Biochemist: A tyrosine projecting from a helix beside a strand marks this site on a DUF1694 domain-containing protein.

The target sequence is: MSEEKLKEVLKQGVYGSPEIRPDERRLFLSTLRERVHLALTNRQVREQGMYREANEMMSKSGLKMYLNGALNYPAYSNYVQAANKNGVPFTIVNDGKDSPVGLVLASDYAVEKEHIFIEDELYNRDMK

The starting minibinder is: MKKKEKEVKLIFTIEIYERGKDGLEILDEFKIPIKSPKDADVGEVFQLVMELVQDMVDEYAEERGIEPPDVSYIMDYNQKEIED

Here is the predicted structure of the unmutated complex.
């Protein structure tokens, strides 16, 4: 490993990293649109109970859950409990403060799903 | 297939960062491992961890003379089974 290459690695590890597609990552809570299987808006996450589509999807392997840290824990606790019960790892991100998205279920690889939202009344209130 | 009480390791990995003009500045990174029965309700643990993270964000914001929303975090959560 060259001296210049070693210095570059150390600098990145301590002084920050370039961010790829920052607006998309903020919207989708650190992940990329192409990887998303399902996204719920903040109001949909706050709705009492949980969306059936999300609950059913947590039994699948290879998914990760991403949560908007602007939501208080009680708002998403049912999703966390379901993810924990199913062994689904998850990430809480407090960098989507302006994002209307409250929860994302995504894979590590591109799936390119055409429809990732549930476009109900709560969705319309958050996305319009 | 034996029926037995499973224990899991709850692993919280937290990165506290600041969003700068040219990208993200990592301020700190730490891990909190906790042993728990697999079927236990971990809600209180999650809430306490999130309170700790928020307290640290507030402290870093004050130290740097910025508002707390300008200091961000990512908390990754995994669980791993512990073999007997």
């Amino acid at each position: 490993m060259s001296e210049e290459k070693l210095k570059e690695v150390l600098k990145q590890g301590v002084y920050g990293s370039p961010e790829i597609r920052p607006d998309e990552r903020r919207l989708f809570l650190s992940t990329l649109r192409e990887r998303v299987h399902l996204a719920l808006t903040n109001r949909q996450v706050r709705e009492q109970g949980m969306y059936r589509e999300a609950n059913e999807m947590m039994s699948k392997s290879g998914l990760k859950m991403y949560l908007n840290g602007a939501l208080n824990y009680p708002a998403y606790s049912n999703y966390v409990q379901a993810a924990n019960k199913n062994g689904v790892p998850f990430t809480i991100v407090n960098d989507g403060k302006d994002s209307p998205v409250g929860l994302v279920l995504a894979s590590d690889y591109a799936v390119e799903k055409e429809h990732i939202f549930i476009e109900d009344e709560l969705y319309n209130r958050d996305m319009k | 297939m034996k029926k037995k009480e499973k224990e899991v390791k709850l692993i919280f990995t937290i990165e506290i960062y600041e969003r700068g003009k040219d990208g993200l500045e990592i301020l700190d990174e730490f891990k909190i491992p906790i042993k728990s029965p697999k079927d236990a309700d971990v809600g209180e643990v999650f809430q306490l961890v999130m309170e700790l993270v928020q307290d640290m964000v507030d402290e870093y914001a004050e130290e740097r003379g910025i508002e707390p929303p300008d200091v961000s975090y990512i908390m990754d959560y995994n669980q791993k089974e512990i073999e007997d």

How do they meet?

Structural biologist: The binder's third strand pairs with target F90, I92 and N94, while its first helix faces that tyrosine, target Y73. Every structure and every rise or fall in binding here is computed, with no measurement to confirm it.

Biochemist: What happens with binder substitutions L24Y, G43A, I74V and D76N?

Structural biologist: Binder L24 pairs backbones with target S17, G43 grazes target Y73, I74 rests on target V93, and D76 hydrogen-bonds to target T91. The variant ranks far lower. No reliable complex emerges, and no single substitution can be blamed.

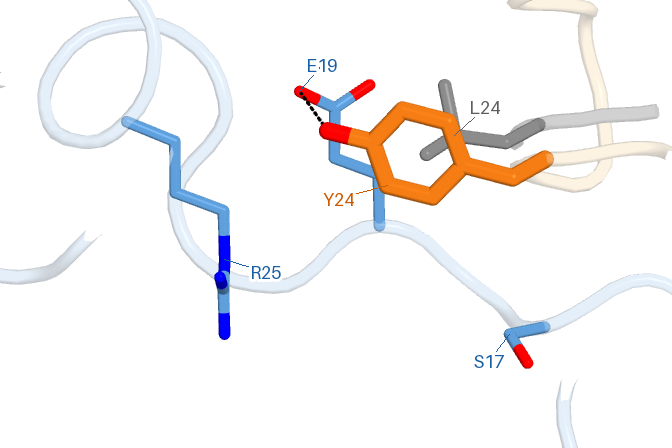
L24Y near target S17, E19 and R25, with the old side chain gray, the new one orange and target residues blue. Here and below, any dashes link polar atoms that lie close in one sampled model; the text counts only contacts that most of the models share.

Biochemist: And Y17H, in the first strand?

Structural biologist: The tyrosine hydrogen-bonds to target D95. Computed binding goes down. Histidine makes no lasting contact, perhaps because it is shorter, and binder Q79 loses its bond to target N84.

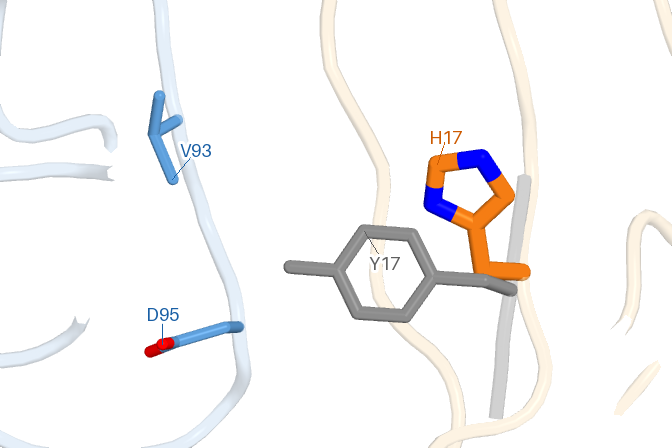
Y17H beside target V93 and D95.

Biochemist: What about Y17E?

Structural biologist: This replaces the same partner of target D95. Predicted binding is greatly reduced, with no dependable placement of the binder. The two carboxylates plausibly repel each other.

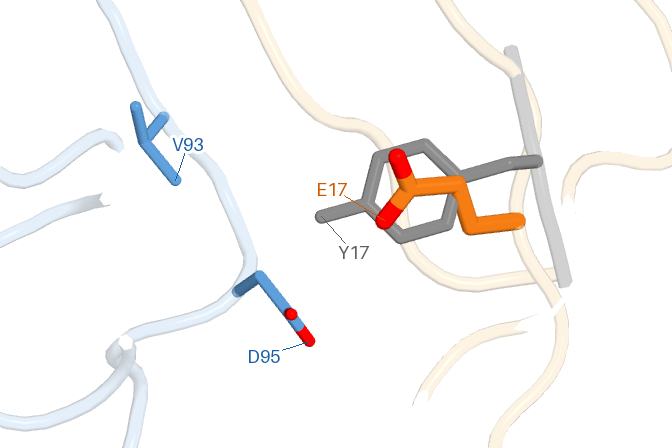
Y17E, overlaid on the parent's pose, beside target V93 and D95.

Biochemist: How does F46L fare?

Structural biologist: This first-helix phenylalanine lies against target Y73 and F90. Leucine outperforms it in silico, so this variant becomes the parent sequence. It keeps both contacts and adds target V80 and I92, although binder M75 stops packing against I92. The branched side chain probably fits this hydrophobic patch better than a flat ring.

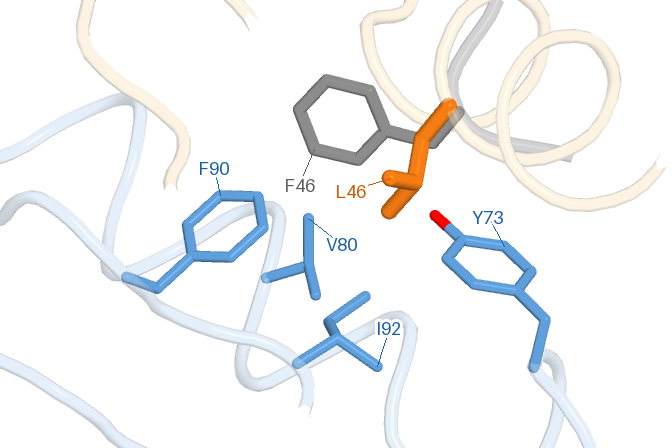
F46L among target Y73, V80, F90 and I92.

Biochemist: What of L24W, L46R, I74L and D76P together?

Structural biologist: Binder L24 meets target S17 and E19, L46 fills that patch, I74 touches target V93, and D76 bonds to target K64 and T91. The combination is computed to be strongly unfavorable and gives no trustworthy pose. A buried charge and a proline in the pairing strand are both suspects.

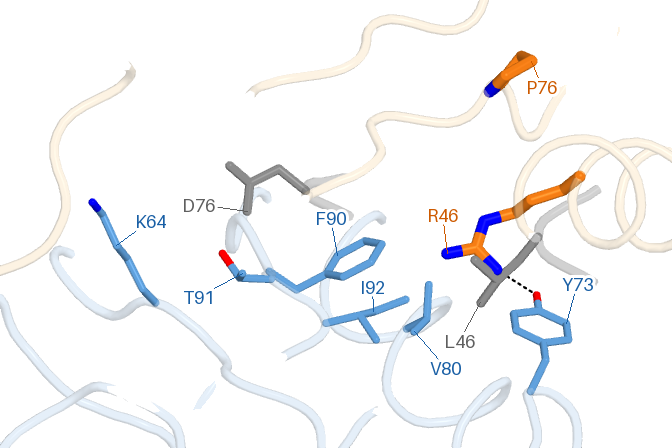
L46R and D76P with target K64, Y73, V80, F90, T91 and I92.

Biochemist: And S72V, in the third strand?

Structural biologist: Serine hydrogen-bonds to the backbone of target N94 and touches D95. Predicted binding is essentially unchanged, so serine stays. Valine lies against both residues, possibly offsetting the contacts lost from binder Y17 to target D95 and from binder L24 to target S17 and E19.

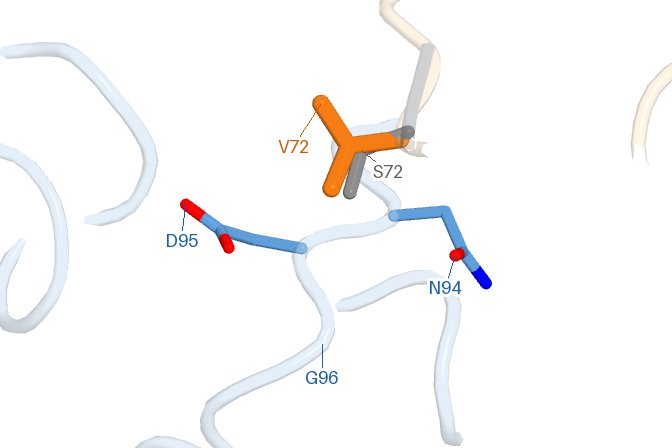
S72V beside target N94, D95 and G96.

Biochemist: What do L24Y, G43D, M50L and M75L do?

Structural biologist: Binder L24 meets target S17 and E19, and G43 skims target Y73. M50 leans on target I92, with which M75 pairs backbones. Computed binding goes up, and all four enter the parent sequence. Y24 adds packing against target S17, D43 hydrogen-bonds to target Y73, L50 touches that ring as well as I92, and L75 keeps the pairing. Surrounding the target tyrosine may help, but the credit belongs to the set.

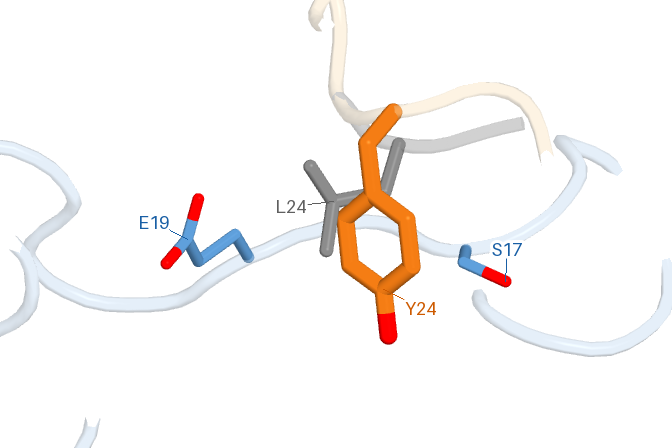
L24Y beside target S17 and E19.

Biochemist: How about I26K, in the second strand?

Structural biologist: The isoleucine has no persistent target contact. The variant ranks far lower. Lysine has none either, but binder Y24 displaces Y17 as a partner of target D95, and binder R19 loses its salt bridge to target E19. Isoleucine may hold these strands in position.

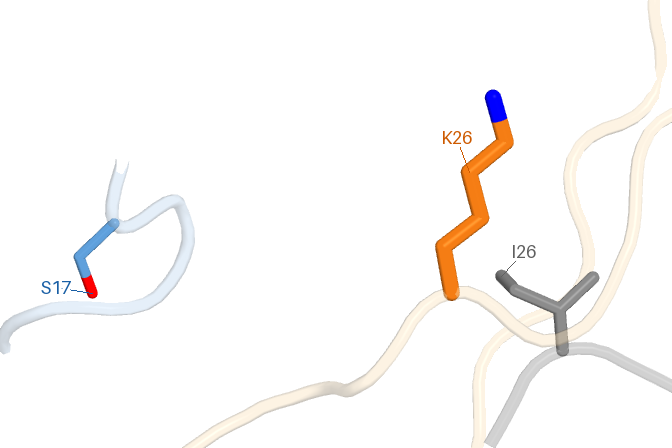
I26K with target S17.

Biochemist: And D43I?

Structural biologist: This helix aspartate touches and hydrogen-bonds to target Y73. The substitution is computed to be unfavorable. Isoleucine contacts target Y73, V80 and Q81, while binder D39 and N78 gain contacts with target N84 and P89, respectively. Apparently these do not repay the lost hydrogen bond.

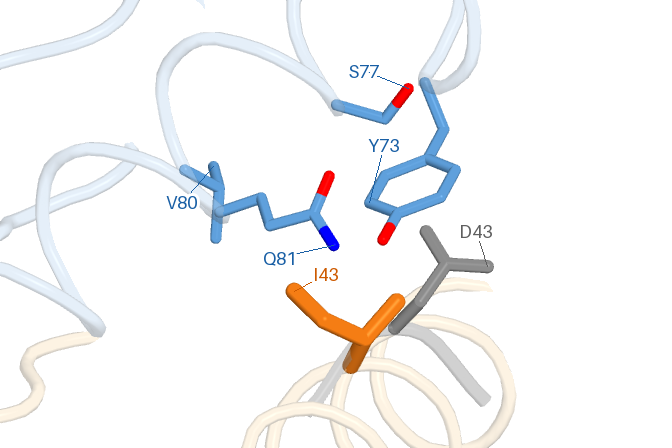
D43I among target Y73, S77, V80 and Q81.

Biochemist: What follows from R19K, Y24F, D43E and Q47S?

Structural biologist: Binder R19 forms salt bridges with target E19 and D95, Y24 pairs with target S17, and D43 and Q47 touch target Y73. Computed binding drops sharply. Lysine keeps only the D95 bridge, F24 pairs with target Y15 instead, E43 merely brushes the target, and S47 loses contact. Any of these could contribute.

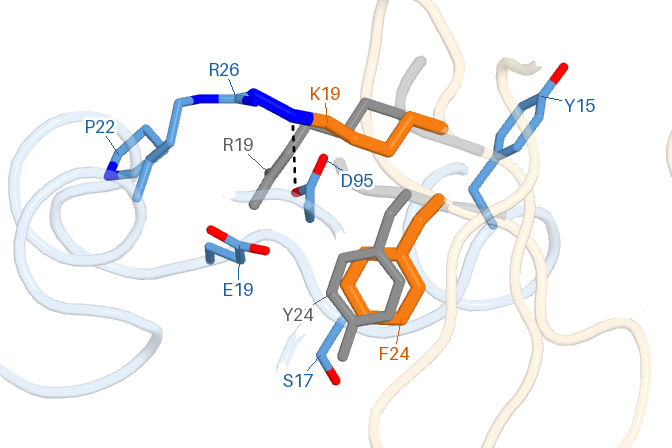
R19K and Y24F with target Y15, S17, E19, R26 and D95.

Biochemist: And R19M alone?

Structural biologist: Besides bridging those two acids, this first-strand arginine lies against target R26, a like charge. Methionine underperforms by a wide margin in silico. It only grazes R26, and packing is lost between binder Y24 and target S17, and binder L50 and target Y73. The salt bridges seem to outweigh any repulsion.

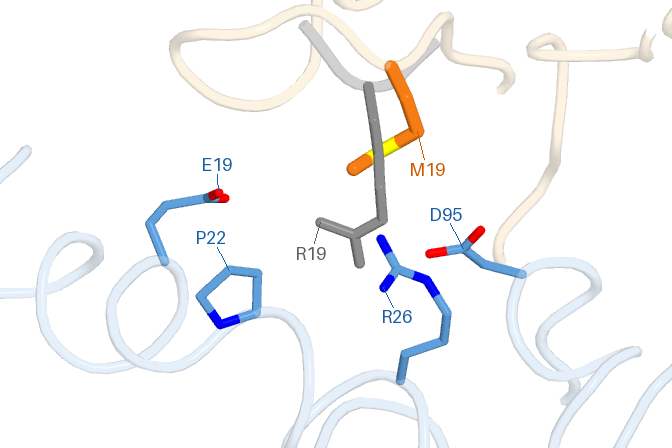
R19M among target E19, P22, R26 and D95.

Biochemist: What about Y77L, in the third strand?

Structural biologist: The tyrosine pairs backbones with target F90, rests against F90 and N84, and hydrogen-bonds to N84. Predicted binding is reduced. Leucine retains F90 but loses N84, presumably lacking the reach and the hydroxyl.

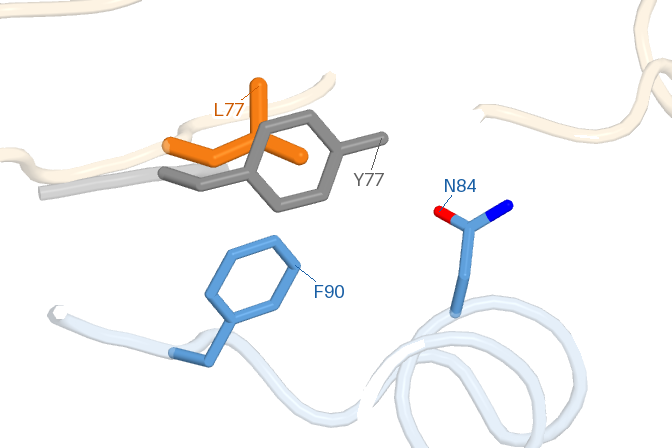
Y77L beside target N84 and F90.

Biochemist: How do I26E, L46N, S72V and Y77R fare?

Structural biologist: Binder I26 has no regular target partner, L46 occupies the hydrophobic patch, S72 now bonds to target D95, and Y77 holds target N84 and F90. This variant ranks far lower, with no convincing complex. Polar asparagine in the patch is one possible cause among several.

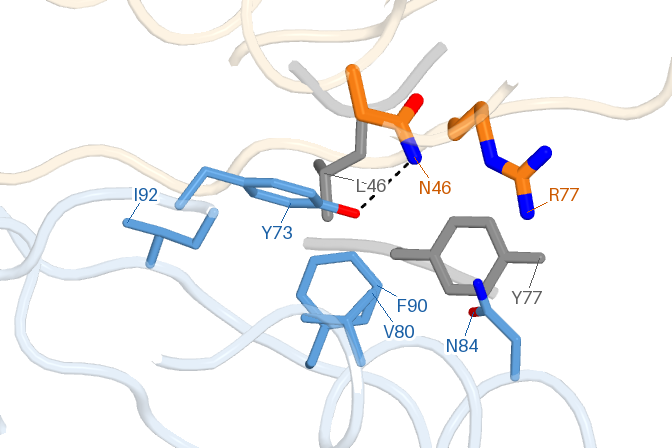
L46N and Y77R with target Y73, V80, N84, F90 and I92.

Biochemist: And R19I, L46I, L50S and I74N?

Structural biologist: Binder R19 bridges the target acids, L46 and L50 both meet target Y73 and I92, and I74 covers target V93. Predicted binding is greatly reduced. The binder cannot be placed reliably, probably because salt bridges and hydrophobic packing are removed together.

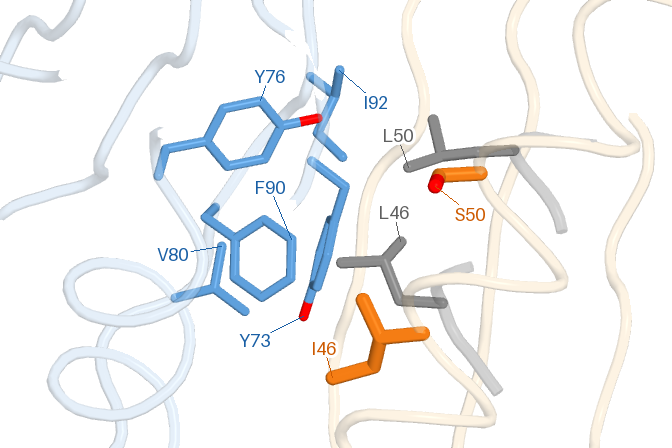
L46I and L50S among target Y73, Y76, V80, F90 and I92.

Biochemist: What does L46F do in this background?

Structural biologist: Leucine touches target Y73, V80, F90 and I92. Computed binding goes down. Phenylalanine misses I92, as it does in the starting design, which suggests why leucine is preferred. Binder L75 picks up packing there, but binder V42 leaves target N84 and binder S72 loses its bond to target D95.

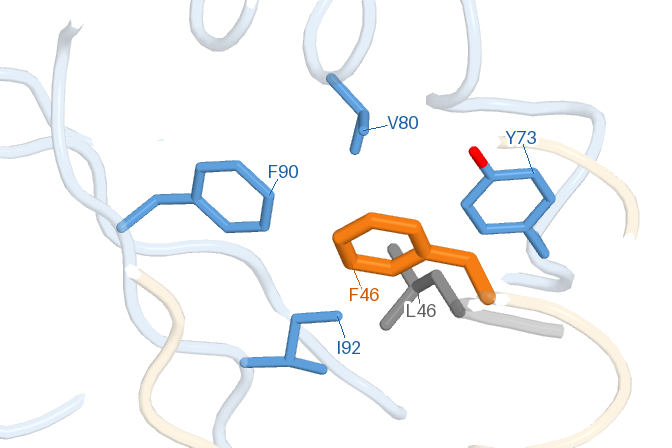
L46F among target Y73, V80, F90 and I92.

Biochemist: And L50I?

Structural biologist: This helix leucine sits against target Y73 and I92. Isoleucine underperforms in silico. It touches the same residues, so the contacts do not explain the difference.

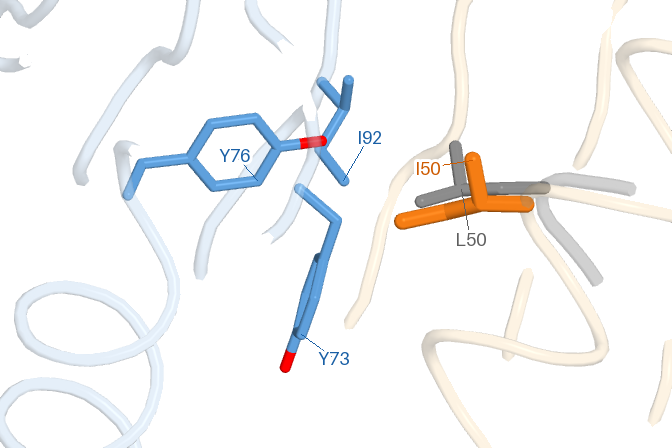
L50I beside target Y73, Y76 and I92.

Biochemist: Which design ranks highest overall?

Structural biologist: The one carrying F46L plus L24Y, G43D, M50L and M75L. It ranks far higher than the start, and its interface is predicted with confidence.

Its sequence is: MKKKEKEVKLIFTIEIYERGKDGYEILDEFKIPIKSPKDADVDEVLQLVLELVQDMVDEYAEERGIEPPDVSYILDYNQKEIED

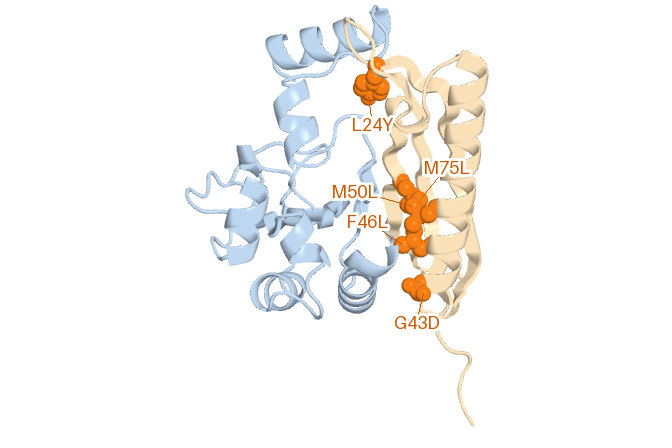
The final complex, with the target pale blue, the binder pale orange and side chains that differ from the start as orange spheres.

Biochemist: So what does this target want from a binder?

Structural biologist: The predictions favor a strand paired along target F90 to N94, with tyrosine at binder position 77 reaching target N84. On the binder's helix, they favor leucines at 46 and 50 against target Y73 and I92, and aspartate at 43 hydrogen-bonding to that tyrosine. On the first two strands, they favor arginine at 19 bridging target E19 and D95, tyrosine at 17, and isoleucine at 26, although it makes no lasting target contact. They disfavor shortening 19 or 77, an acid at 17, lysine at 26, phenylalanine at 46, and isoleucine at 43 or 50. Polar residues in the hydrophobic patch and proline in the pairing strand also look risky, though that evidence comes only from combined substitutions.